# Redesigning a minibinder for a bacterial DNA-binding protein

The target, a DNA-binding protein from bacteria: MNDKGGSILVAAFDAEFPYDYSAGRYASYFFKKLKEEKKIMGIRCPKCERVFVPPRPACGYCFVKNTDWVDLGDEGTLWGYTVVQFPFLDPLTGLERPIPYGYGFIELKGASSRLQHFVTAPDLNKLRIGMKMKAVFREERKGDLTDILYFQAMEE

The starting minibinder: GSITMKMPREFGERLVRLLEEFNRRHGEDGSFEIEVEVEDDDDDDVVTVEVTLSVADGELPESAKSALLDAIDAVDPDGELFFLFEEFLASQ

A model of the two together, with the target as the first chain:
Amino acid sequence: MNDKGGSILVAAFDAEFPYDYSAGRYASYFFKKLKEEKKIMGIRCPKCERVFVPPRPACGYCFVKNTDWVDLGDEGTLWGYTVVQFPFLDPLTGLERPIPYGYGFIELKGASSRLQHFVTAPDLNKLRIGMKMKAVFREERKGDLTDILYFQAMEE
Amino acid sequence: GSITMKMPREFGERLVRLLEEFNRRHGEDGSFEIEVEVEDDDDDDVVTVEVTLSVADGELPESAKSALLDAIDAVDPDGELFFLFEEFLASQ
Repeated sequence: MNDKGGSILVAAFDAEFPYDYSAGRYASYFFKKLKEEKKIMGIRCPKCERVFVPPRPACGYCFVKNTDWVDLGDEGTLWGYTVVQFPFLDPLTGLERPIPYGYGFIELKGASSRLQHFVTAPDLNKLRIGMKMKAVFREERKGDLTDILYFQAMEE
Repeated sequence: GSITMKMPREFGERLVRLLEEFNRRHGEDGSFEIEVEVEDDDDDDVVTVEVTLSVADGELPESAKSALLDAIDAVDPDGELFFLFEEFLASQ
């Protein structure tokens, strides 16, 4: 069941993992790898070879089960973004996230879909589609998406 | 309130058409209005899309929120916009 009252990160992840046993197993593997190994895992469709992140049990294009787990690394490009001007509870702190803040769609190398997460740069006005981005991980990871604190713009 | 997004042109143009069509179909009774502004970016392959929601009286009806999110989901099979808009609508 998708809880619409959660944070933007939580809501995004919940919707891509429909509530059922298959989705729970895929989410468990994803969070285990994130927590234990600092790996962002996607899953590949055996028919079209698209790689989905966050992982999902079935390919929405081919309507077959996705089968092969792929380590997508921790670097990607900024595919799209917004500078958010509305407050909501920050899942990282449990407090309202100070505005403005960056929220972006990260295309990890090898992925066919984008991971949504906080993005940061020394100057948010210089965020630009196509910028190289690198995940920054929580030191003591908990096994949820907040194990990634944000994606940060890589220099030049 | 409003939200401003930068996105690839083809995706942005598809989103704009969806929101304009949605506003025509669901905004006719005057209870709310979605305004969509599109600006070119320095990069020709990028657009800036600004979405402004105006509600005539009280809060946006839950049925309208659901209909908008369903429409976005229909053209966004990777789910990239659904949750951003869900949070935006919740903040209004």

All structures and binding outcomes here were predicted by computer, and none was measured.

1. The first design changed methionine 5 to histidine and methionine 7 to valine, both in the binder's first strand. Met5 had grazed the target's Tyr81 and Thr82, and Met7 its Ile129. The predicted interaction with the target was essentially unaffected. The variant could not be placed reliably, so its contacts were unknown, and the starting design remained the parent.

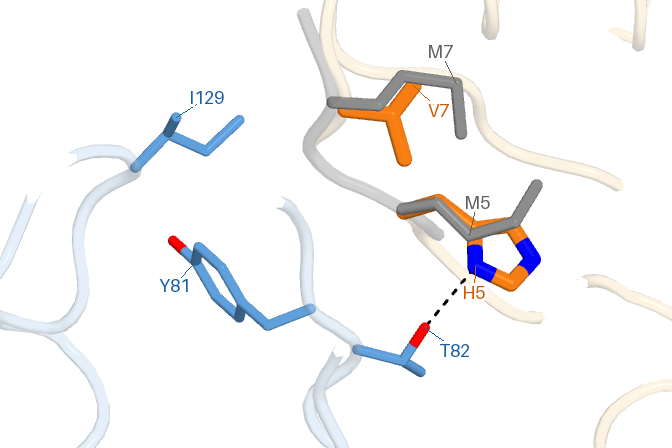
Methionine 5 to histidine and methionine 7 to valine, with old side chains in gray, new ones in orange and the target's Tyr81, Thr82 and Ile129 in blue. In every panel, a dashed line is a polar contact in that particular model; the description keeps to bonds found in a majority of the models.

2. Phenylalanine 11, in the binder's first helix, rested against the target's Trp79 and was mutated to valine. This binder underperformed the parent in the prediction, and no trustworthy pose emerged. Valine is short and lacks a ring, so it probably could not cover the tryptophan as phenylalanine had.

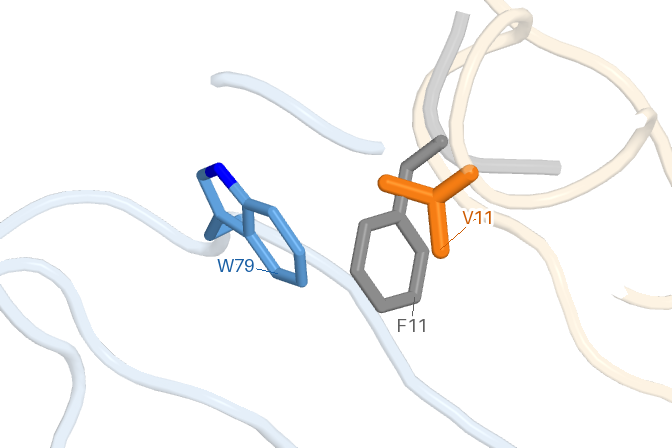
Phenylalanine 11 to valine, beside the target's Trp79.

3. In the binder's third helix, phenylalanine 88, which lay against the target's Phe86, became leucine. The modelled interface was plausibly as stable as before. Leu88 made no lasting contact, and the binder shifted, gaining contacts with the target's Arg56, Tyr61 and Gln116 while losing some with Arg114 and Thr82. The gains may have offset the losses, and the parent was kept.

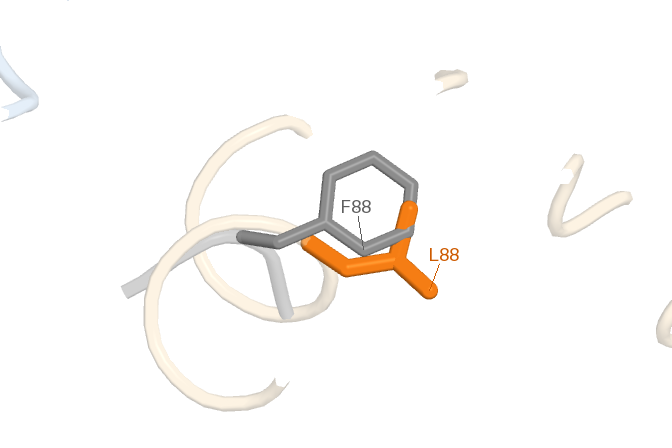
Phenylalanine 88 to leucine, with the old binder laid onto the new pose.

4. Next came isoleucine 3 to asparagine and lysine 6 to isoleucine, in the first strand. Ile3 had brushed the target's Thr82 and Phe86, while Lys6 lay against Tyr81 and formed a backbone-to-backbone hydrogen bond with it. The variant was expected to fall short of the parent in binding, and its placement was uncertain. Either a polar group at position 3 or the loss of lysine's long reach could have been responsible.

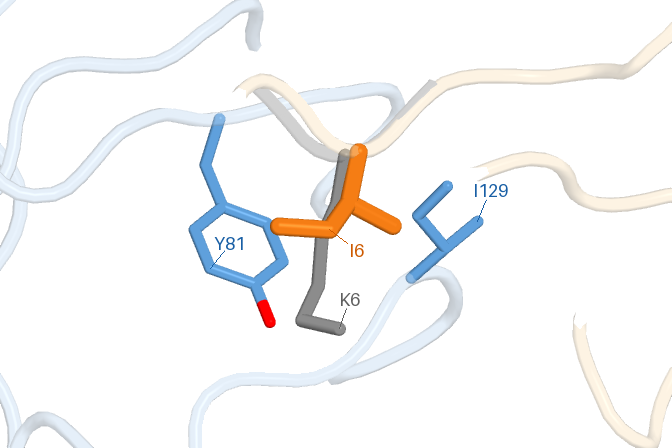
Lysine 6 to isoleucine, near the target's Tyr81 and Ile129.

5. This design paired isoleucine 3 to aspartate with phenylalanine 82 to methionine. Ile3 had only light contact with the target's Thr82 and Phe86, and Phe82, in the binder's third helix, had no consistent contact. The target was predicted to find this a looser partner, and no dependable pose was found. Both polar replacements for Ile3 had now fared worse, hinting at a preference for a hydrophobic residue, although neither was tested alone.

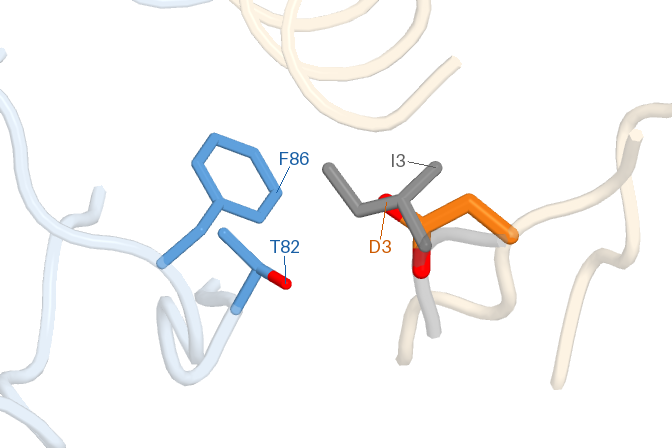
Isoleucine 3 to aspartate, near the target's Thr82 and Phe86.

6. Proline 77, in the loop before the binder's third helix, was mutated to glutamine. The proline had just reached the target's Arg56 and Tyr61. The predicted interaction benefited, and this design became the parent. Gln77 settled against Tyr61, probably because a longer, flexible side chain could lie along the aromatic ring while offering its amide to nearby backbone.

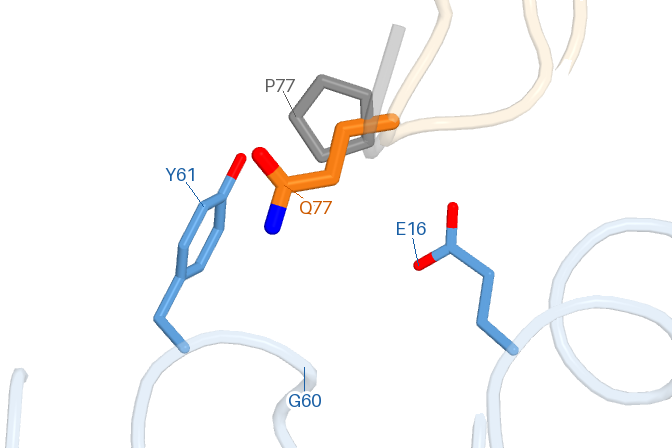
Proline 77 to glutamine, with the target's Glu16, Gly60 and Tyr61.

7. Glutamate 80 became aspartate, and glutamate 87 became alanine. In the loop, Glu80 had touched the target's Phe105 and Arg114, formed a salt bridge with Arg114 and hydrogen-bonded to Gln116 through its backbone. In the third helix, Glu87 had leaned on the target's Phe88.

   The binder was predicted to outperform the parent, and both mutations were carried forward. Asp80 kept the salt bridge, the hydrogen bond and the Phe105 contact, while Ala87 nestled against the target's Ile8, Phe86 and Phe88. The binder's Phe83 also gained contacts with Ala12 and Gln116, though its Asp78 lost touch with Ser113. Removing a charge from a hydrophobic patch may have helped, but the two mutations could not be separated.

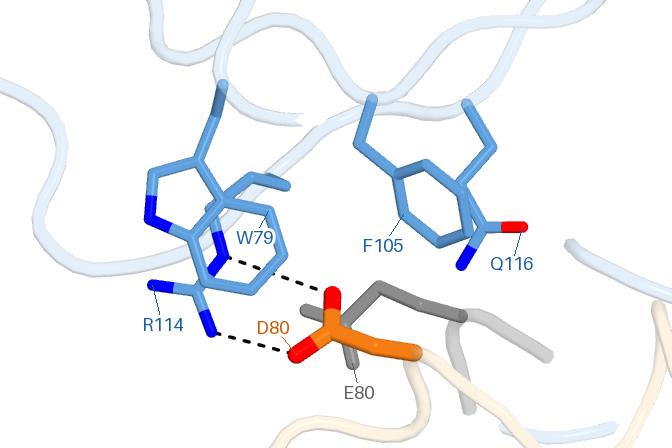
Glutamate 80 to aspartate, among the target's Trp79, Phe105, Arg114 and Gln116.

8. Two loop mutations followed, glutamine 77 to tyrosine and aspartate 80 to valine. In the parent, Gln77 lay on the target's Tyr61 and hydrogen-bonded to the backbone of Gly60, while Asp80 engaged Phe105, Arg114 and Gln116. The modelled interface was plausibly much less stable. Tyr77 still met Tyr61, and Val80 touched the target's Trp79 and Phe105, but both hydrogen bonds and the salt bridge were gone. Hydrophobic contact apparently did not make up for losing these polar links together.

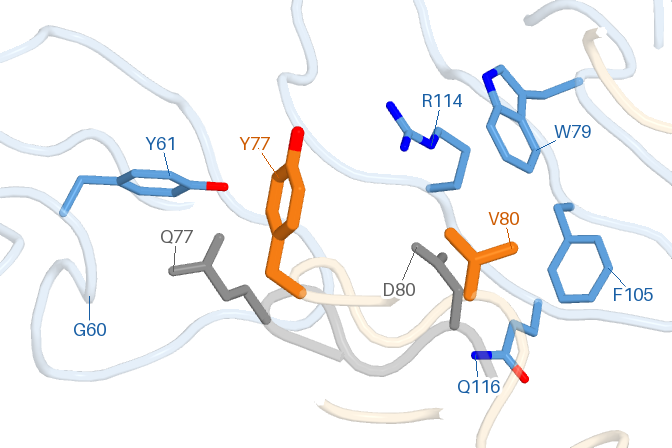
Glutamine 77 to tyrosine and aspartate 80 to valine, with the target's Gly60, Tyr61, Trp79, Phe105, Arg114 and Gln116.

9. This design combined methionine 5 to threonine with glycine 79 to tyrosine. Met5 had skimmed the target's Tyr81 and Thr82, and the backbone of Gly79, in the binder's loop, hydrogen-bonded to Gln116. The variant was expected to roughly equal the parent in binding and was not adopted. Thr5 sat against Thr82, while Tyr79 kept the backbone bond without adding a steady contact, which may be why its bulk brought no evident gain.

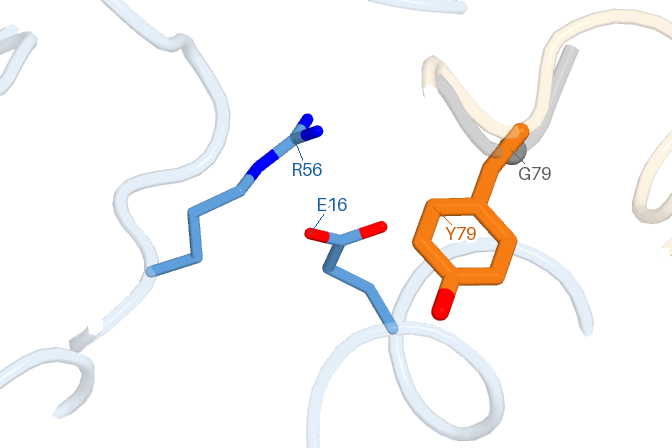
Glycine 79 to tyrosine, with the target's Glu16 and Arg56.

10. Proline 8, a first-strand residue resting on the target's Trp79, was changed to arginine. The target was predicted to find this binder a looser partner. Arg8 still touched Trp79 and also reached Ile129, so the contacts alone did not explain the decline. Proline's rigidity may have mattered, or a charge may have suited this hydrophobic surface poorly.

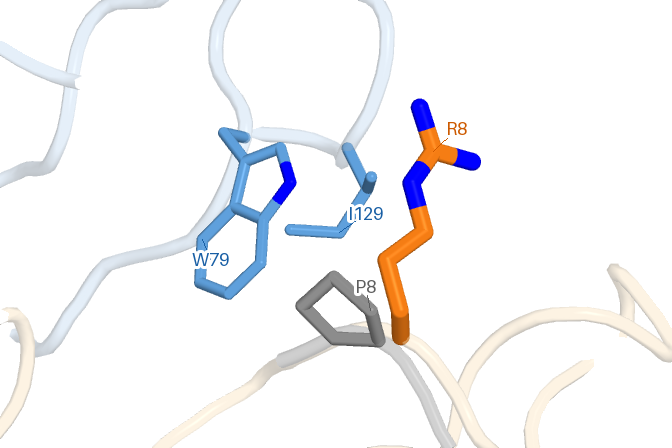
Proline 8 to arginine, beside the target's Trp79 and Ile129.

11. Glycine 79 was mutated to valine, and glutamate 86 to arginine. Gly79 had offered its backbone hydrogen bond to the target's Gln116, and Glu86, in the third helix, had grazed Ala11. The predicted interaction benefited greatly, making this the new parent.

    Val79 fitted against the target's Trp79, Phe105 and Arg114, while Arg86 only brushed Ala15. The binder's Gln77 gained a backbone hydrogen bond to Arg56 and contact with Gly60, and its Asp78 met Ser112. Asp78 and Asp80 both lost their salt bridges to Arg114, and Asp80 left Phe105. The contacts suggested that valine filled a hydrophobic niche that glycine could not, though it was not tested alone.

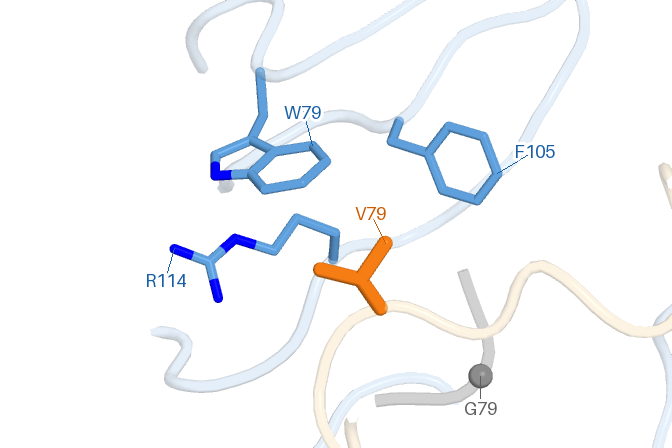
Glycine 79 to valine, by the target's Trp79, Phe105 and Arg114, with the old binder laid onto the new pose.

12. Phenylalanine 11, still resting on the target's Trp79, was changed to isoleucine. In the prediction, this binder underperformed the parent by a wide margin. Ile11 kept contact with the tryptophan, but the binder's loop lost its contacts with Gly60 and Ser112 and its backbone bond to Arg114. Together with the valine result, this suggested that position 11 needed a broad ring, and that changing it could unsettle other parts of the interface.

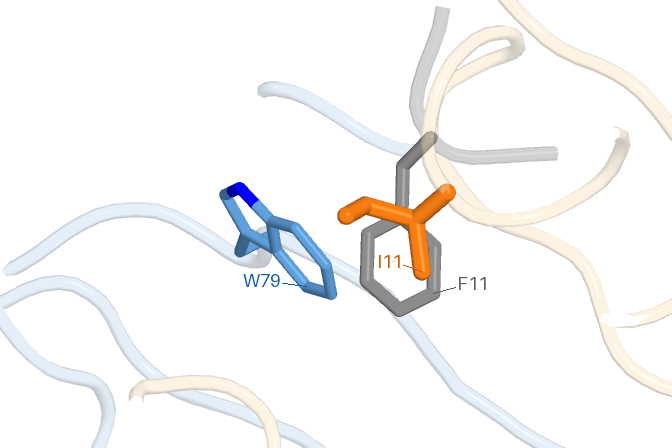
Phenylalanine 11 to isoleucine, against the target's Trp79.

13. Lysine 6 became arginine, and arginine 86 returned to glutamate. Lys6 had bonded to the backbone of the target's Tyr81 and lain against Tyr81 and Ile129, while Arg86 lightly touched Ala15. The modelled interface was plausibly as stable as before, and the parent stayed. Arg6 kept its hold on Tyr81 and added a hydrogen bond to it but lost Ile129, and Glu86 had no regular contact. Unless Arg6 masked a loss, Arg86 was dispensable, pointing to Val79 as the source of the earlier gain.

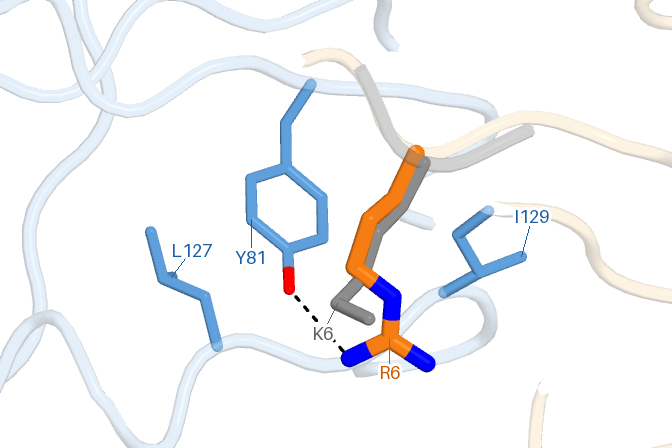
Lysine 6 to arginine, near the target's Tyr81, Leu127 and Ile129.

14. The next pair was methionine 7 to serine and valine 79 to isoleucine. Met7 had skirted the target's Trp79, Gly80 and Ile129, and Val79 sat among Trp79, Phe105 and Arg114. The variant was expected to fall far short of the parent in binding, and it could not be positioned with confidence. Isoleucine's extra carbon may have crowded the niche, or serine may have removed useful hydrophobic support from the strand.

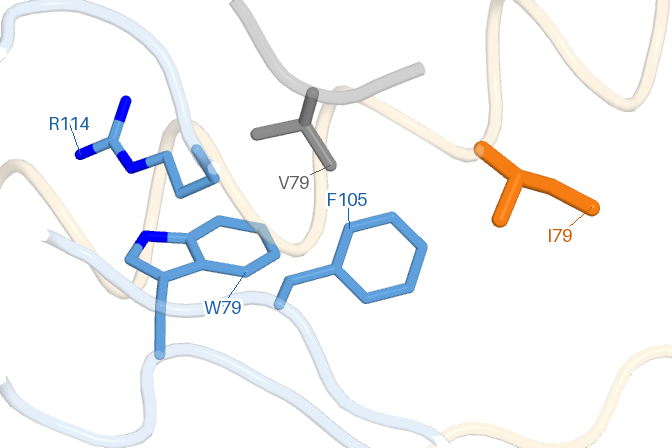
Valine 79 to isoleucine, by the target's Trp79, Phe105 and Arg114, with the variant laid onto the earlier design's pose.

15. Serine 91, near the end of the third helix and in contact with the target's Phe86, was mutated to tryptophan. The target was predicted to find this an essentially unchanged partner, so the parent was retained. Trp91 touched Phe86 and Pro87 and hydrogen-bonded to the backbone of Pro87. These additions brought no clear gain, perhaps because they lay at the edge of the interface.

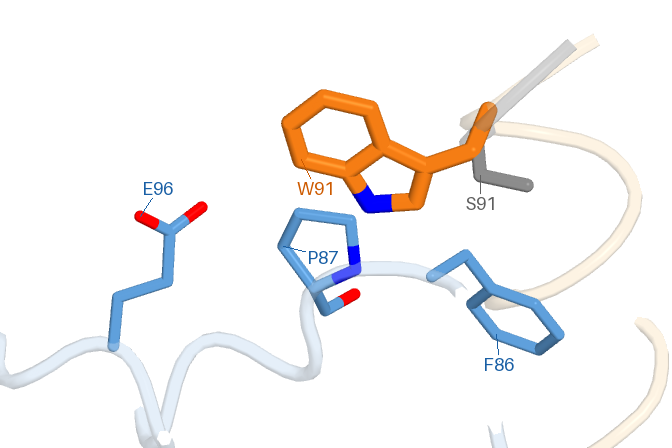
Serine 91 to tryptophan, with the target's Phe86, Pro87 and Glu96.

16. Aspartate 78 was changed to proline, and arginine 86 to histidine. Asp78 had touched the target's Tyr61, Ser112 and Ser113, hydrogen-bonded to Tyr61 and paired its backbone with that of Arg114, whereas Arg86 only grazed Ala15. The predicted interaction suffered heavily. Neither new residue held a contact, and the neighboring loop residues lost links to the target's Arg56, Gly60 and Arg114. Proline was the likelier cause, since it has neither a carboxylate nor a backbone NH and restricts the shape of a loop.

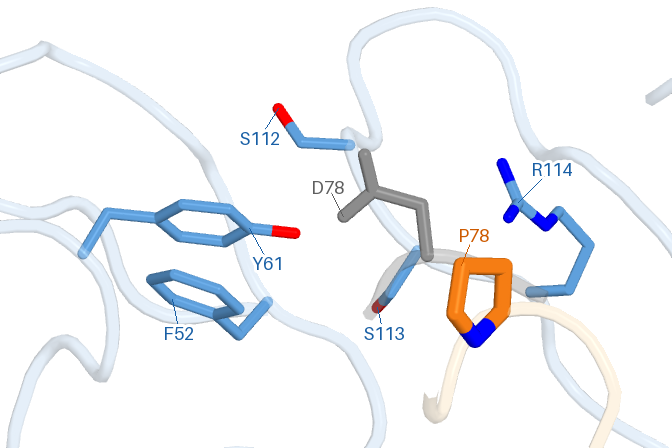
Aspartate 78 to proline, among the target's Phe52, Tyr61, Ser112, Ser113 and Arg114.

17. This design combined valine 79 to proline with phenylalanine 88 to valine. Val79 had contacted the target's Trp79, Phe105 and Arg114, and the binder's Phe88 had rested on the target's Phe86. The binder was predicted to underperform the parent badly, and no reliable pose was obtained. Leucine had been tolerated at position 88 in an earlier parent, so a proline distorting the loop was a reasonable suspect, though the smaller valine could also have contributed.

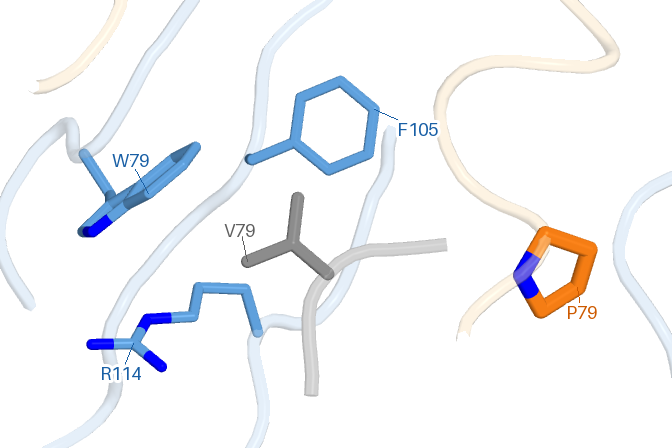
Valine 79 to proline, by the target's Trp79, Phe105 and Arg114, with the variant laid onto the earlier design's pose.

The best overall was design 11, which had a confidently modelled interface and was predicted to bind far better than the start. It carried proline 77 to glutamine, glycine 79 to valine, glutamate 80 to aspartate, glutamate 86 to arginine and glutamate 87 to alanine.

Its sequence: GSITMKMPREFGERLVRLLEEFNRRHGEDGSFEIEVEVEDDDDDDVVTVEVTLSVADGELPESAKSALLDAIDAVDQDVDLFFLFRAFLASQ

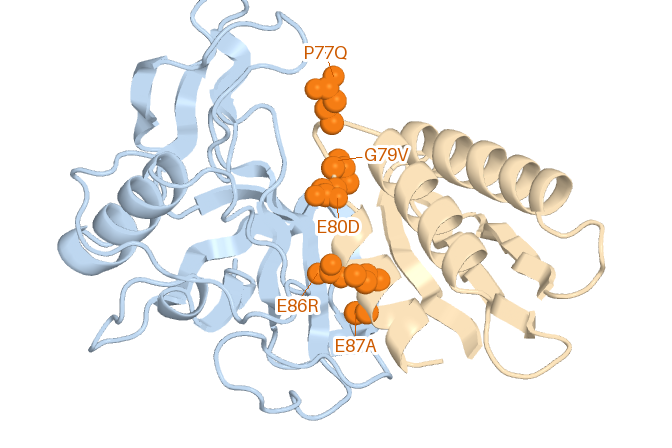
The final complex, with the target in pale blue, the binder in pale orange and the side chains that differ from the start as orange spheres.

Against this target, the predictions favored a closely fitted loop at binder positions 77 to 80. That meant glutamine at 77 for the target's Gly60 and Tyr61, aspartate at 78 for Tyr61 and the stretch from Ser112 to Arg114, and a compact valine at 79 against Trp79 and Phe105. Aspartate at 80 supplied a backbone bond to Gln116, and the best design needed no salt bridge to Arg114.

Outside the loop, the predictions favored covering the target's Trp79 with the binder's Pro8 and aromatic Phe11. The first strand bonded to the backbone at the target's Tyr81 and Thr82, with lysine or arginine at position 6 and probably a hydrophobic residue at 3. In the third helix, Leu81 and Leu84 met the target's Phe105 and Thr82, and a small alanine at 87 fitted against its Phe86 and Phe88. Binder positions 5, 86 and 91 appeared more forgiving.

The clearest things to avoid were valine or isoleucine at 11 and arginine at 8. The predictions also disfavored polar residues at 3, proline at 78 or 79, isoleucine at 6 or 79, and tyrosine at 77 with valine at 80, although each of these was seen only alongside another mutation.